User: The target is an MPN domain-containing protein from Pucciniales, and a 66-residue minibinder is being redesigned against it.
Target sequence: MFAYSLLPKSAIKAILHASKYPHSTVIGLLLGSIENESVSISDAIPLVHHWSDLSPMLEAGLAIADGHARSSNLMIVGTYVARARLDDRALDWVSQQLNSLLEFKHPIALVIDNTKLRKAENPFIPFLMTDSQGSWSNATPNQFNYTPSKTLTSCQPTDLADFDDHLEDIGLDWLVNPSVTVVSS
Starting binder: HRRRSLRERLRALLRSALPLLRAQGDEEGVEEVLRMYREVESASPDDLARVYARTIRSVRRILRRQ

Folding the sequences together gives this model.
């Protein structure tokens, strides 16, 4: 069975993305490495901040993100989503469709509980595919590890850019987001 | 604040792909992206929908063959 660990940089980017657009559905990609059925999720690429169907433009964005991940010796290992409605914690169909397009066949989908974004709580609700037909169910506790911690960042949600932002301002680096830093020693 | 046109959004898409292909040493991919950039620039408004579909397909193909 695959097990997934969410590392600070990926968690921070996802949280900042949801915080930047708290009244919109946001979706992004999770990047990581796989070793002996252990998935280490070390980065994220924010994609969209408005509700839409899977579009040809978004599929092209996915292709670019995949190329970027590969050049960084990483793989796209899943998605995250924060729904516009605070009481909606279900996995959306766009996230399911994006995950179905991935080369990695054991993707994880994280649903972000917006009510926990300002708390020292784990805001991530993990979903895994139950079969090859694309059905999803909550991950068991042993399959997902994230410690909501004292990880500090000096950047604000407005410092993060997603693919939608880049389409409106070509100078924004949505693939790297170099202004998003994890404070460490 | 004004939303960008389809042409401008296609330029932005290609701008994200180009440095990646250069860094990977994919000279053939770079040449194809530059050709698509010129096609997007020269397309009439009536042709943009067709150019859009073609550009999207080509970007996906180029990046997948890596």
């Amino acid at each position: 069975m695959f097990a997934y660990s969410l590392l600070p940089k990926s968690a921070i980017k996802a949280i900042l993305h949801a915080s930047k657009y708290p009244h919109s559905t946001v979706i992004g990609l999770l990047l990581g490495s796989i070793e002996n059925e252990s998935v280490s999720i070390s980065d994220a690429i924010p994609l969209v901040h408005h509700w839409s169907d899977l579009s040809p433009m978004l599929e092209a964005g996915l292709a670019i993100a995949d190329g970027h991940a590969r050049s960084s010796n990483l793989m796209i290992v899943g998605t995250y989503v924060a729904r516009a409605r605070l009481d909606d914690r279900a996995l959306d169909w766009v996230s399911q469709q994006l995950n179905s397009l991935l080369e990695f066949k054991h993707p994880i989908a994280l649903v972000i509980d917006n009510t926990k974004l300002r708390k020292a709580e784990n805001p991530f609700i993990p979903f895994l595919m139950t079969d090859s037909q694309g059905s999803w169910s909550n991950a068991t506790p042993n399959q997902f590890n994230y410690t909501p911690s004292k990880t500090l960042t000096s950047c604000q949600p407005t410092d993060l850019a997603d693919f939608d932002d880049h389409l409106e301002d070509i100078g924004l680096d949505w693939l790297v987001n170099p202004s998003v830093t994890v404070v460490s020693s | 604040h004004r939303r960008r046109s389809l042409r401008e959004r296609l330029r932005a898409l290609l701008r994200s792909a180009l440095p990646l292909l250069r860094a990977q040493g994919d000279e053939e991919g770079v040449e194809e992206v530059l050709r698509m950039y010129r096609e997007v620039e020269s397309a009439s408004p009536d042709d943009l929908a067709r150019v859009y579909a073609r550009t999207i397909r080509s970007v996906r193909r180029i990046l997948r063959r890596q």
All of this is computed: the structures are models, nobody has made or tested any of these designs, and every effect on binding is a prediction. The first step is R9K/L13K. What do those two residues do, and what happens when both become lysine?

Expert: Both sit on helix 1 of the binder. R9 packs on the target's L167 and forms a salt bridge with its E168, while L13 sits among the target's M57, A60, I64 and F163. With both substitutions, predicted affinity decreases sharply, so the starting design remains the current lead. The model doesn't settle on a position for either lysine, so there are no new contacts to read. A likely reason is that L13K puts a charge among nonpolar side chains. R9K keeps its charge, but the two were tried together, so the loss can't be divided between them.

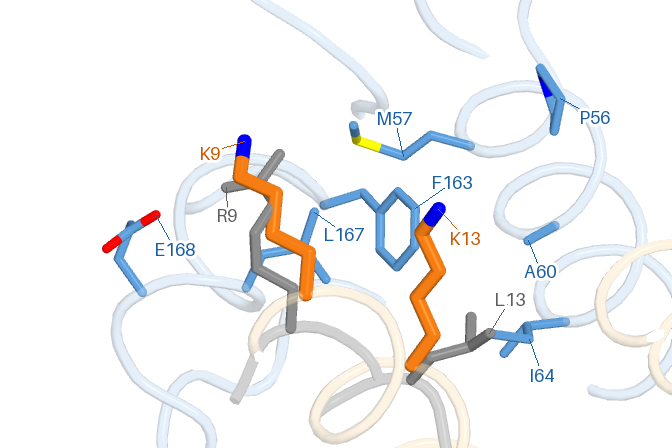
Binder substitutions R9K and L13K near the target's M57, I64, F163 and E168, with the old side chains in gray, the new ones in orange and the target's residues in blue. Dashes in these pictures mark polar contacts in a single prediction; a bond that most other predictions lack is treated as absent in the text.

User: Next is R3L/R60Q, again on the starting design. What is at stake at each position?

Expert: R3, in the loop before helix 1, only grazes the target's E168. R60, on helix 3, does more: it packs on the target's E59 and A63 and makes a salt bridge with E59. The double substitution is expected to reduce affinity, clearly though not drastically, and the current lead is unchanged. Neither new side chain gets a dependable placement. Glutamine has no charge to pair with E59, which may be part of the cost, but R3L also removes a positive charge near an acidic residue, and this step can't separate the two.

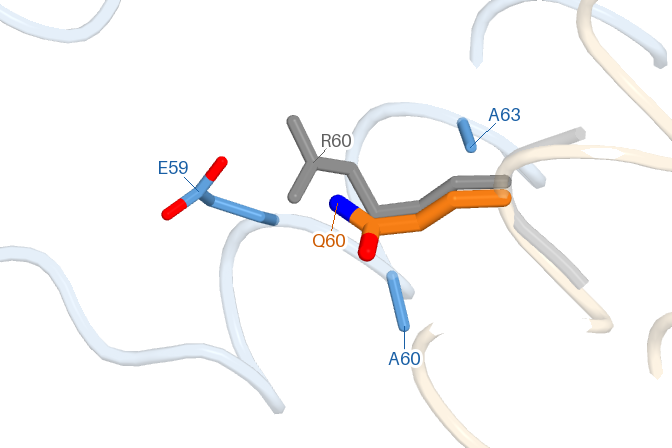
Binder substitution R60Q beside the target's E59, A60 and A63.

User: The third step is a single substitution, A12M. What does that alanine touch?

Expert: A12 lies on helix 1, against the target's L167 and I170, and its backbone hydrogen-bonds to H166. Methionine here is predicted to diminish binding by a wide margin, so the starting design still leads. The model finds no settled position for M12. Since nothing else changed, the loss belongs to this substitution, and the probable cause is size: methionine is much bulkier than alanine, and there may be no room for it.

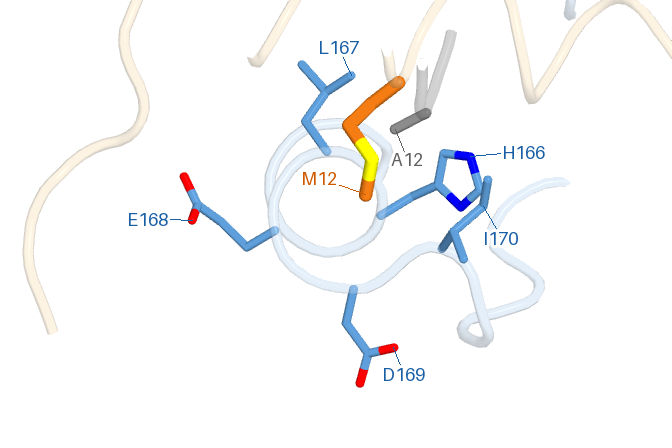
Binder substitution A12M near the target's H166, L167 and I170.

User: Now R15V, also on helix 1. What does the arginine do, and what does valine do instead?

Expert: R15 packs on the target's I170 and has no salt bridge there. Replacing it with valine is predicted to boost binding by a large margin, so R15V is carried forward in the current lead. V15 still packs on I170. Elsewhere the model actually loses contacts: Q24 no longer hydrogen-bonds to the backbone of G67, Y52 stops packing on M57, and R60 stops packing on A63. The gain therefore doesn't come from more contacts. More likely, an uncharged, nonpolar side chain simply suits isoleucine better than a charged one.

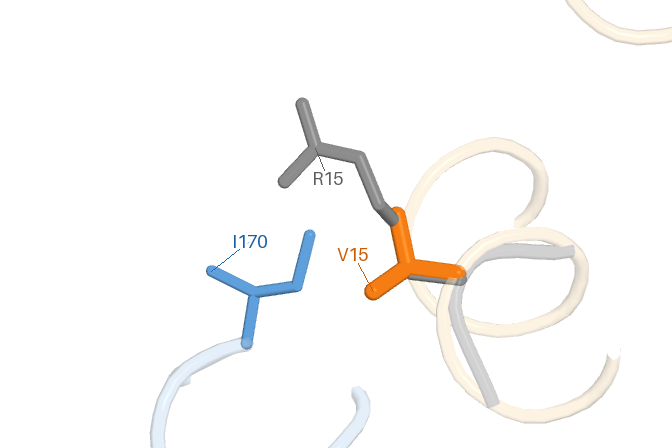
Binder substitution R15V against the target's I170.

User: On that new lead, the next step is R4Y/Q24N. What do R4 and Q24 contribute?

Expert: R4, in the loop before helix 1, packs on the target's E168, and both its backbone and its side chain hydrogen-bond to that residue. Q24, on helix 1, now only grazes G67. The pair comes out far behind in the prediction, and the V15 design stays in the lead. Y4 still packs on E168 but has neither hydrogen bond, and N24 merely brushes S71. Y52 regains its packing on M57, while R9 loses its salt bridge with E168 and V59 its packing on I64. Losing arginine's positive charge beside an acidic residue probably hurts, though Q24N may share the blame.

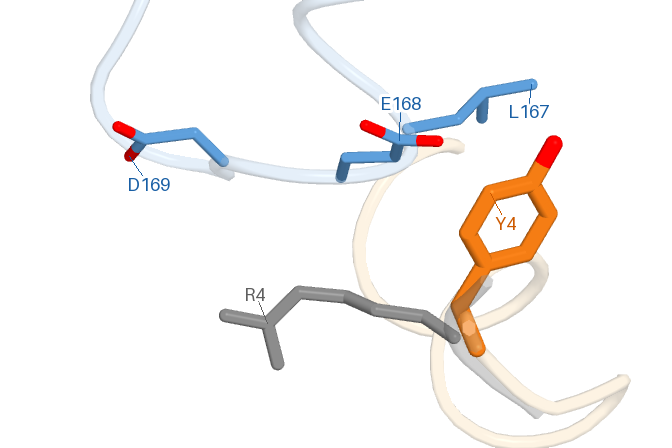
Binder substitution R4Y beside the target's L167, E168 and D169.

User: What about Q24L/L63V?

Expert: Q24 still does little more than graze the target's G67. L63, on helix 3, packs on the target's A63 and I64, and its backbone hydrogen-bonds to R70. Together the substitutions are expected to enhance affinity greatly, and both join the current lead. Locally, little seems to change: L24 grazes S71, and V63 still packs on A63 and I64 but without the backbone bond to R70. Other binder residues shift, with L10 gaining M57, A12 gaining H166, R60 gaining A60, and L20 losing H68. These contacts don't really explain so large a gain, and it belongs to the pair, not to either substitution alone.

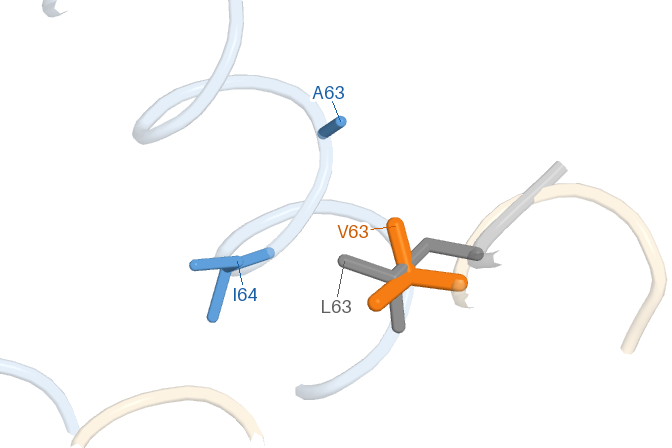
Binder substitution L63V against the target's A63 and I64.

User: The next step, S16Q/V63Y, puts larger side chains at two positions. What are they replacing?

Expert: S16, on helix 1, packs on the target's I64 and hydrogen-bonds to H166 and W174. V63 packs on the target's A63 and I64. Predicted affinity decreases markedly, and the current lead stands. Neither new side chain has a trustworthy position in the model. Both are much bigger than what they replace, so crowding is a reasonable guess, but the step doesn't show which one matters more.

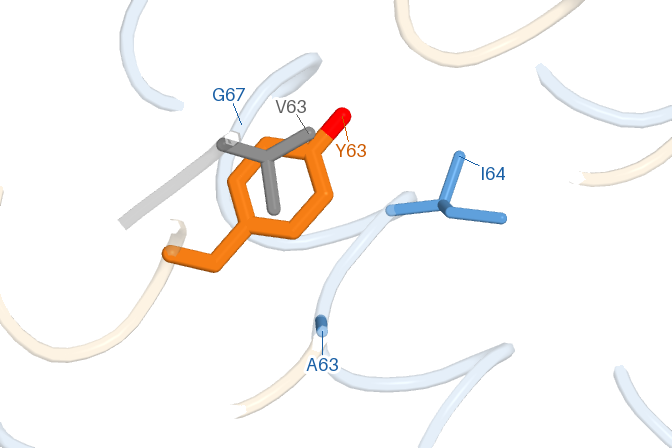
Binder substitution V63Y near the target's A63, I64 and G67.

User: Then comes Y52F/R60E, with both changes on helix 3. What is being given up?

Expert: Y52's side chain hydrogen-bonds to the backbone of the target's M57. R60 packs on E59, A60 and A63 and holds a salt bridge with E59. This step falls far behind in the prediction, so neither substitution is kept. F52 packs on M57 but can't make the hydrogen bond. E60 packs on A60 and A63, and its side chain hydrogen-bonds to the backbone of A60, yet it also places a negative charge close to the target's E59. L10 and A12 lose their contacts with M57 and H166. Repulsion between like charges is the likeliest problem, with the lost tyrosine hydroxyl as a possible second.

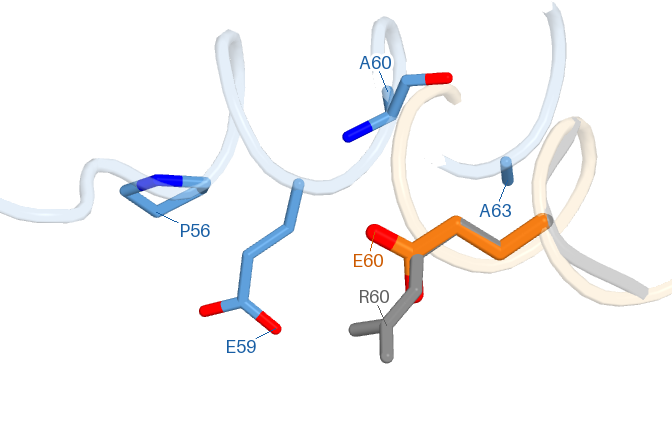
Binder substitution R60E near the target's P56, E59, A60 and A63.

User: L13V/Y52M returns to two positions already seen. How do they fare this time?

Expert: In the current lead, L13 still packs on the target's M57, A60, I64 and F163, and Y52 still bonds to the backbone of M57. The pair is predicted to diminish binding, by a plain but not extreme amount, and the lead doesn't change. V13 keeps only F163, M52 just grazes M57, and R60 loses its packing on A60. Valine is shorter than leucine and probably fills the space less well, while methionine can't replace tyrosine's hydrogen bond. The two effects remain entangled.

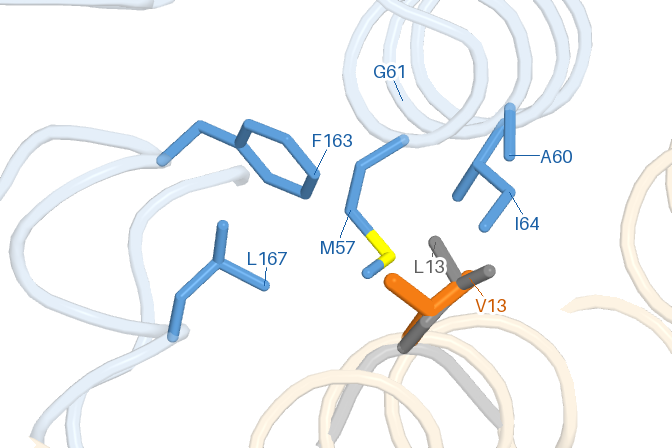
Binder substitution L13V among the target's M57, A60, I64 and F163.

User: Next, L20V/R60I. Doesn't the second one give up a salt bridge?

Expert: It does. R60 pairs with the target's E59 and also packs on E59, A60 and A63, while L20, on helix 1, packs on G67. Even so, the double substitution comes out ahead in the prediction, by a clear margin, and both changes enter the current lead. I60 packs on the same three residues without the salt bridge, and V20 touches H68 as well as G67. L24 now also packs on R70 and S71, while L10 loses M57. Perhaps a nonpolar side chain suits A60 and A63 well enough to outweigh the lost charge pair, but L20V may deserve some of the credit.

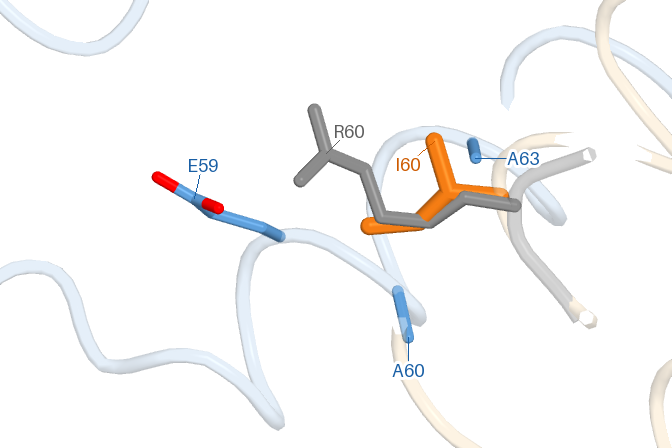
Binder substitution R60I against the target's E59, A60 and A63.

User: And I56V/Q66N?

Expert: I56, on helix 3, packs on the target's P56, M57 and A60. Q66, in the loop at the end of the chain, only grazes R70. Predicted affinity stays about the same, so the current lead is kept as it is. V56 holds on to P56 and M57 but loses A60, the backbone of N66 hydrogen-bonds to R70, and I60 loses A63. Valine is a slightly smaller nonpolar side chain, which may be why the model tolerates it.

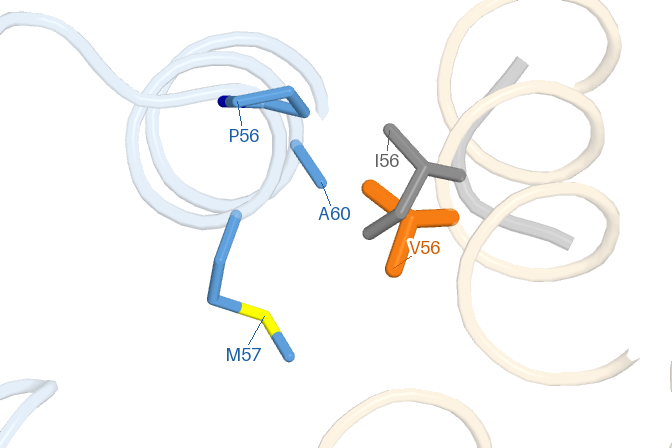
Binder substitution I56V near the target's P56, M57 and A60.

User: R11K/M36L comes next. Do these residues reach the target at all?

Expert: Hardly. R11, on helix 1, grazes the target's I170, and M36, on helix 2, has no steady contact. The substitutions leave predicted affinity essentially unchanged, and the lead stays put. K11 grazes I170 just as before, and L36 is still away from the target. Each swap also preserves the general character of its side chain, positive in one case and nonpolar in the other, so a flat result is unsurprising.

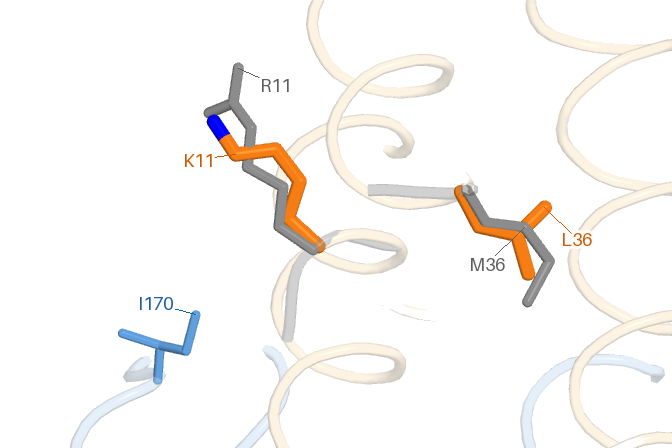
Binder substitutions R11K and M36L, with the target's I170.

User: What does the model make of L24N/V59K?

Expert: L24 now packs on the target's G67, R70 and S71, and V59, on helix 3, packs on I64. With these substitutions, a large drop in affinity is predicted, and the current lead survives. N24's side chain hydrogen-bonds to the backbone of G67, but it packs only on S71. K59 still packs on I64, and I60 loses A63. The likely trouble is polarity: one substitution sets a charge beside an isoleucine, and the other trades a nonpolar side chain for a polar one. Which costs more is unknown.

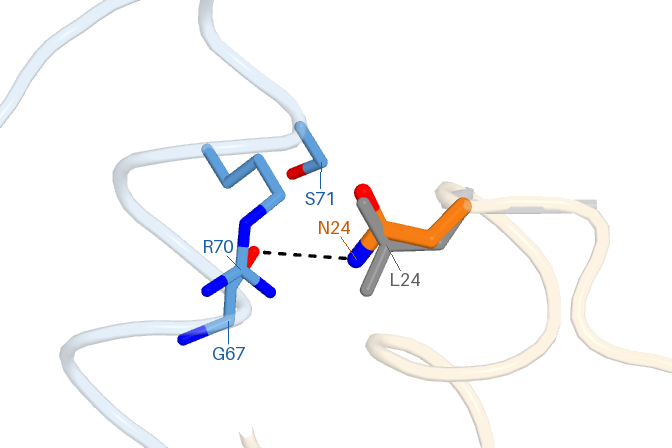
Binder substitution L24N near the target's G67, R70 and S71.

User: I60L is a subtle one, a single swap between two nonpolar residues. Does it matter?

Expert: I60 packs on the target's E59, A60 and A63. Leucine makes no real difference to predicted affinity, so I60 stays in the lead. L60 packs only on E59, and two neighbors slip as well: I56 loses A60 and R64 loses A63. The lost contacts would suggest a penalty that the prediction doesn't show. The two side chains are equally large and equally nonpolar, which probably matters more here than the exact list of contacts.

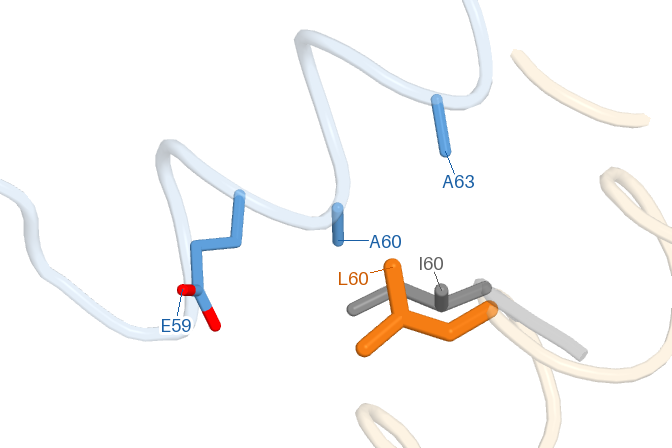
Binder substitution I60L against the target's E59, A60 and A63.

User: Position 12 comes up again with A12V. Is a smaller step up in size any different?

Expert: A12 packs on the target's H166, L167 and I170, with its backbone bonded to H166. Valine is expected to reduce affinity, plainly though less severely than methionine did, and the current lead holds. V12 packs on the same three residues, but the backbone bond to H166 is gone. S16 also stops packing on I64 and W174, and I56 loses A60. As with methionine, the added bulk seems to be the problem.

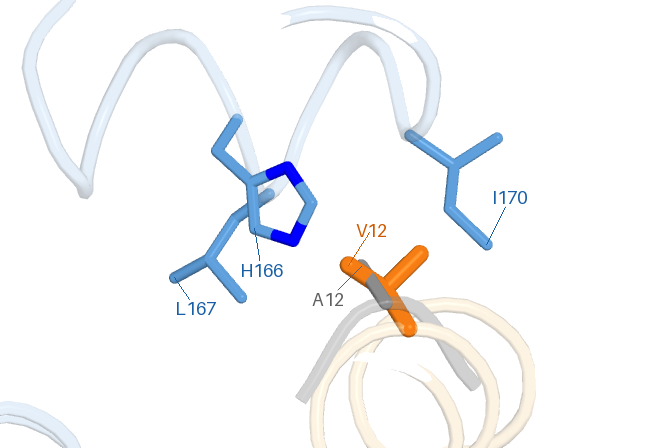
Binder substitution A12V near the target's H166, L167 and I170.

User: How about S16T/L24Y?

Expert: S16 packs on the target's I64 and W174 and hydrogen-bonds to H166 and W174, while L24 packs on G67, R70 and S71. Predicted affinity barely moves, so neither substitution is adopted. T16 packs on I64, H166 and W174 but keeps only the hydrogen bond to W174. Y24 holds all of leucine's packing and adds hydrogen bonds to R70 and to the backbones of G67 and S71. R64 loses A63. The extra bonds bring no predicted gain, and the contacts don't say why.

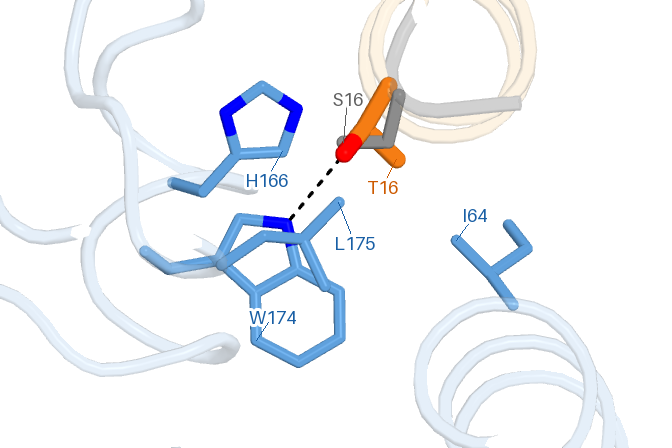
Binder substitution S16T near the target's I64, H166, W174 and L175.

User: Then A17G, which removes a side chain altogether. What did it touch?

Expert: A17, on helix 1, packs on the target's I64. Glycine gives a predicted affinity much like the current lead's, and the lead keeps its alanine. G17 only grazes I64. Alanine's side chain is a single methyl group, so its contribution here is probably small.

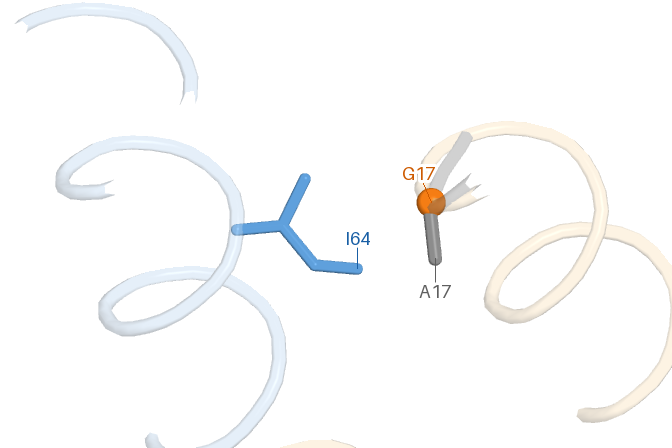
Binder substitution A17G beside the target's I64.

User: And S16H/L24D?

Expert: The starting contacts are those just described for S16 and L24. This pair comes out far behind in the prediction, and the current lead is retained. H16 still hydrogen-bonds to H166 and W174 and packs on H166 and L175, but it leaves I64. D24 gains a salt bridge with the target's R70 and loses leucine's packing. A17, I56 and I60 lose their contacts with I64, A60 and A63 respectively. Histidine's bulk may disturb this part of the interface, and the new salt bridge evidently doesn't make up the difference. How much each substitution costs can't be told.

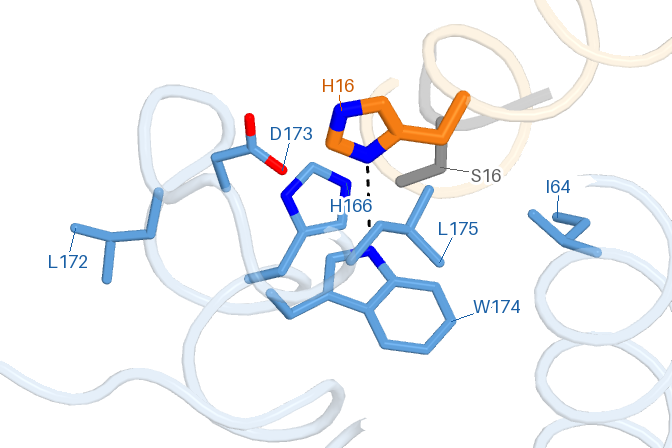
Binder substitution S16H near the target's I64, H166, W174 and L175.

User: Which design is the overall best, then?

Expert: It is the lead set by L20V/R60I, which no later step displaced. It carries R15V, L20V, Q24L, R60I and L63V, and its predicted affinity is far above that of the starting design.
Final binder: HRRRSLRERLRALLVSALPVLRALGDEEGVEEVLRMYREVESASPDDLARVYARTIRSVIRIVRRQ

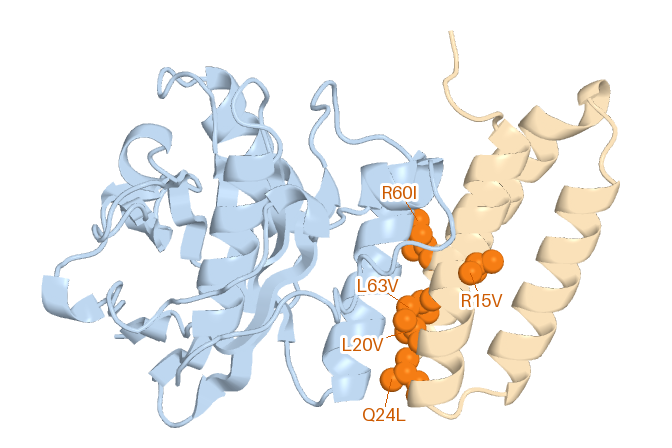
The whole final complex, with the target in pale blue, the binder in pale orange and the side chains that differ from the start as orange spheres.

User: What does this target want from a binder?

Expert: The predictions favor a mostly nonpolar face from helices 1 and 3, with a few polar anchors. The firmest lessons come from single substitutions. Position 12 should stay alanine, since both valine and methionine lower predicted affinity beside H166, L167 and I170. Position 15 favors valine over arginine against I170. Position 17 accepts alanine or glycine, and position 60 accepts isoleucine or leucine near A60 and A63.

Other lessons rest on paired substitutions and are less certain. Leucine at 13 looks worth keeping among M57, A60, I64 and F163, as does valine at 59 against I64. Position 56 tolerates isoleucine or valine. Valine at 20 and 63 belongs to winning pairs. Position 24 seems to suit leucine or tyrosine, while asparagine and aspartate appear only in losing pairs.

Among the anchors, Y52 bonds to the backbone of M57, and both phenylalanine and methionine there came in losing pairs. S16 bonds to H166 and W174; threonine is tolerated, but glutamine and histidine appear in steps that lose heavily. R4 is best kept beside E168.

What to avoid is bulk at position 12, charge facing the nonpolar residues, and a negative charge near E59. Be wary, too, of judging a substitution by its contacts alone: here a lost salt bridge accompanied a predicted gain, and added hydrogen bonds brought none.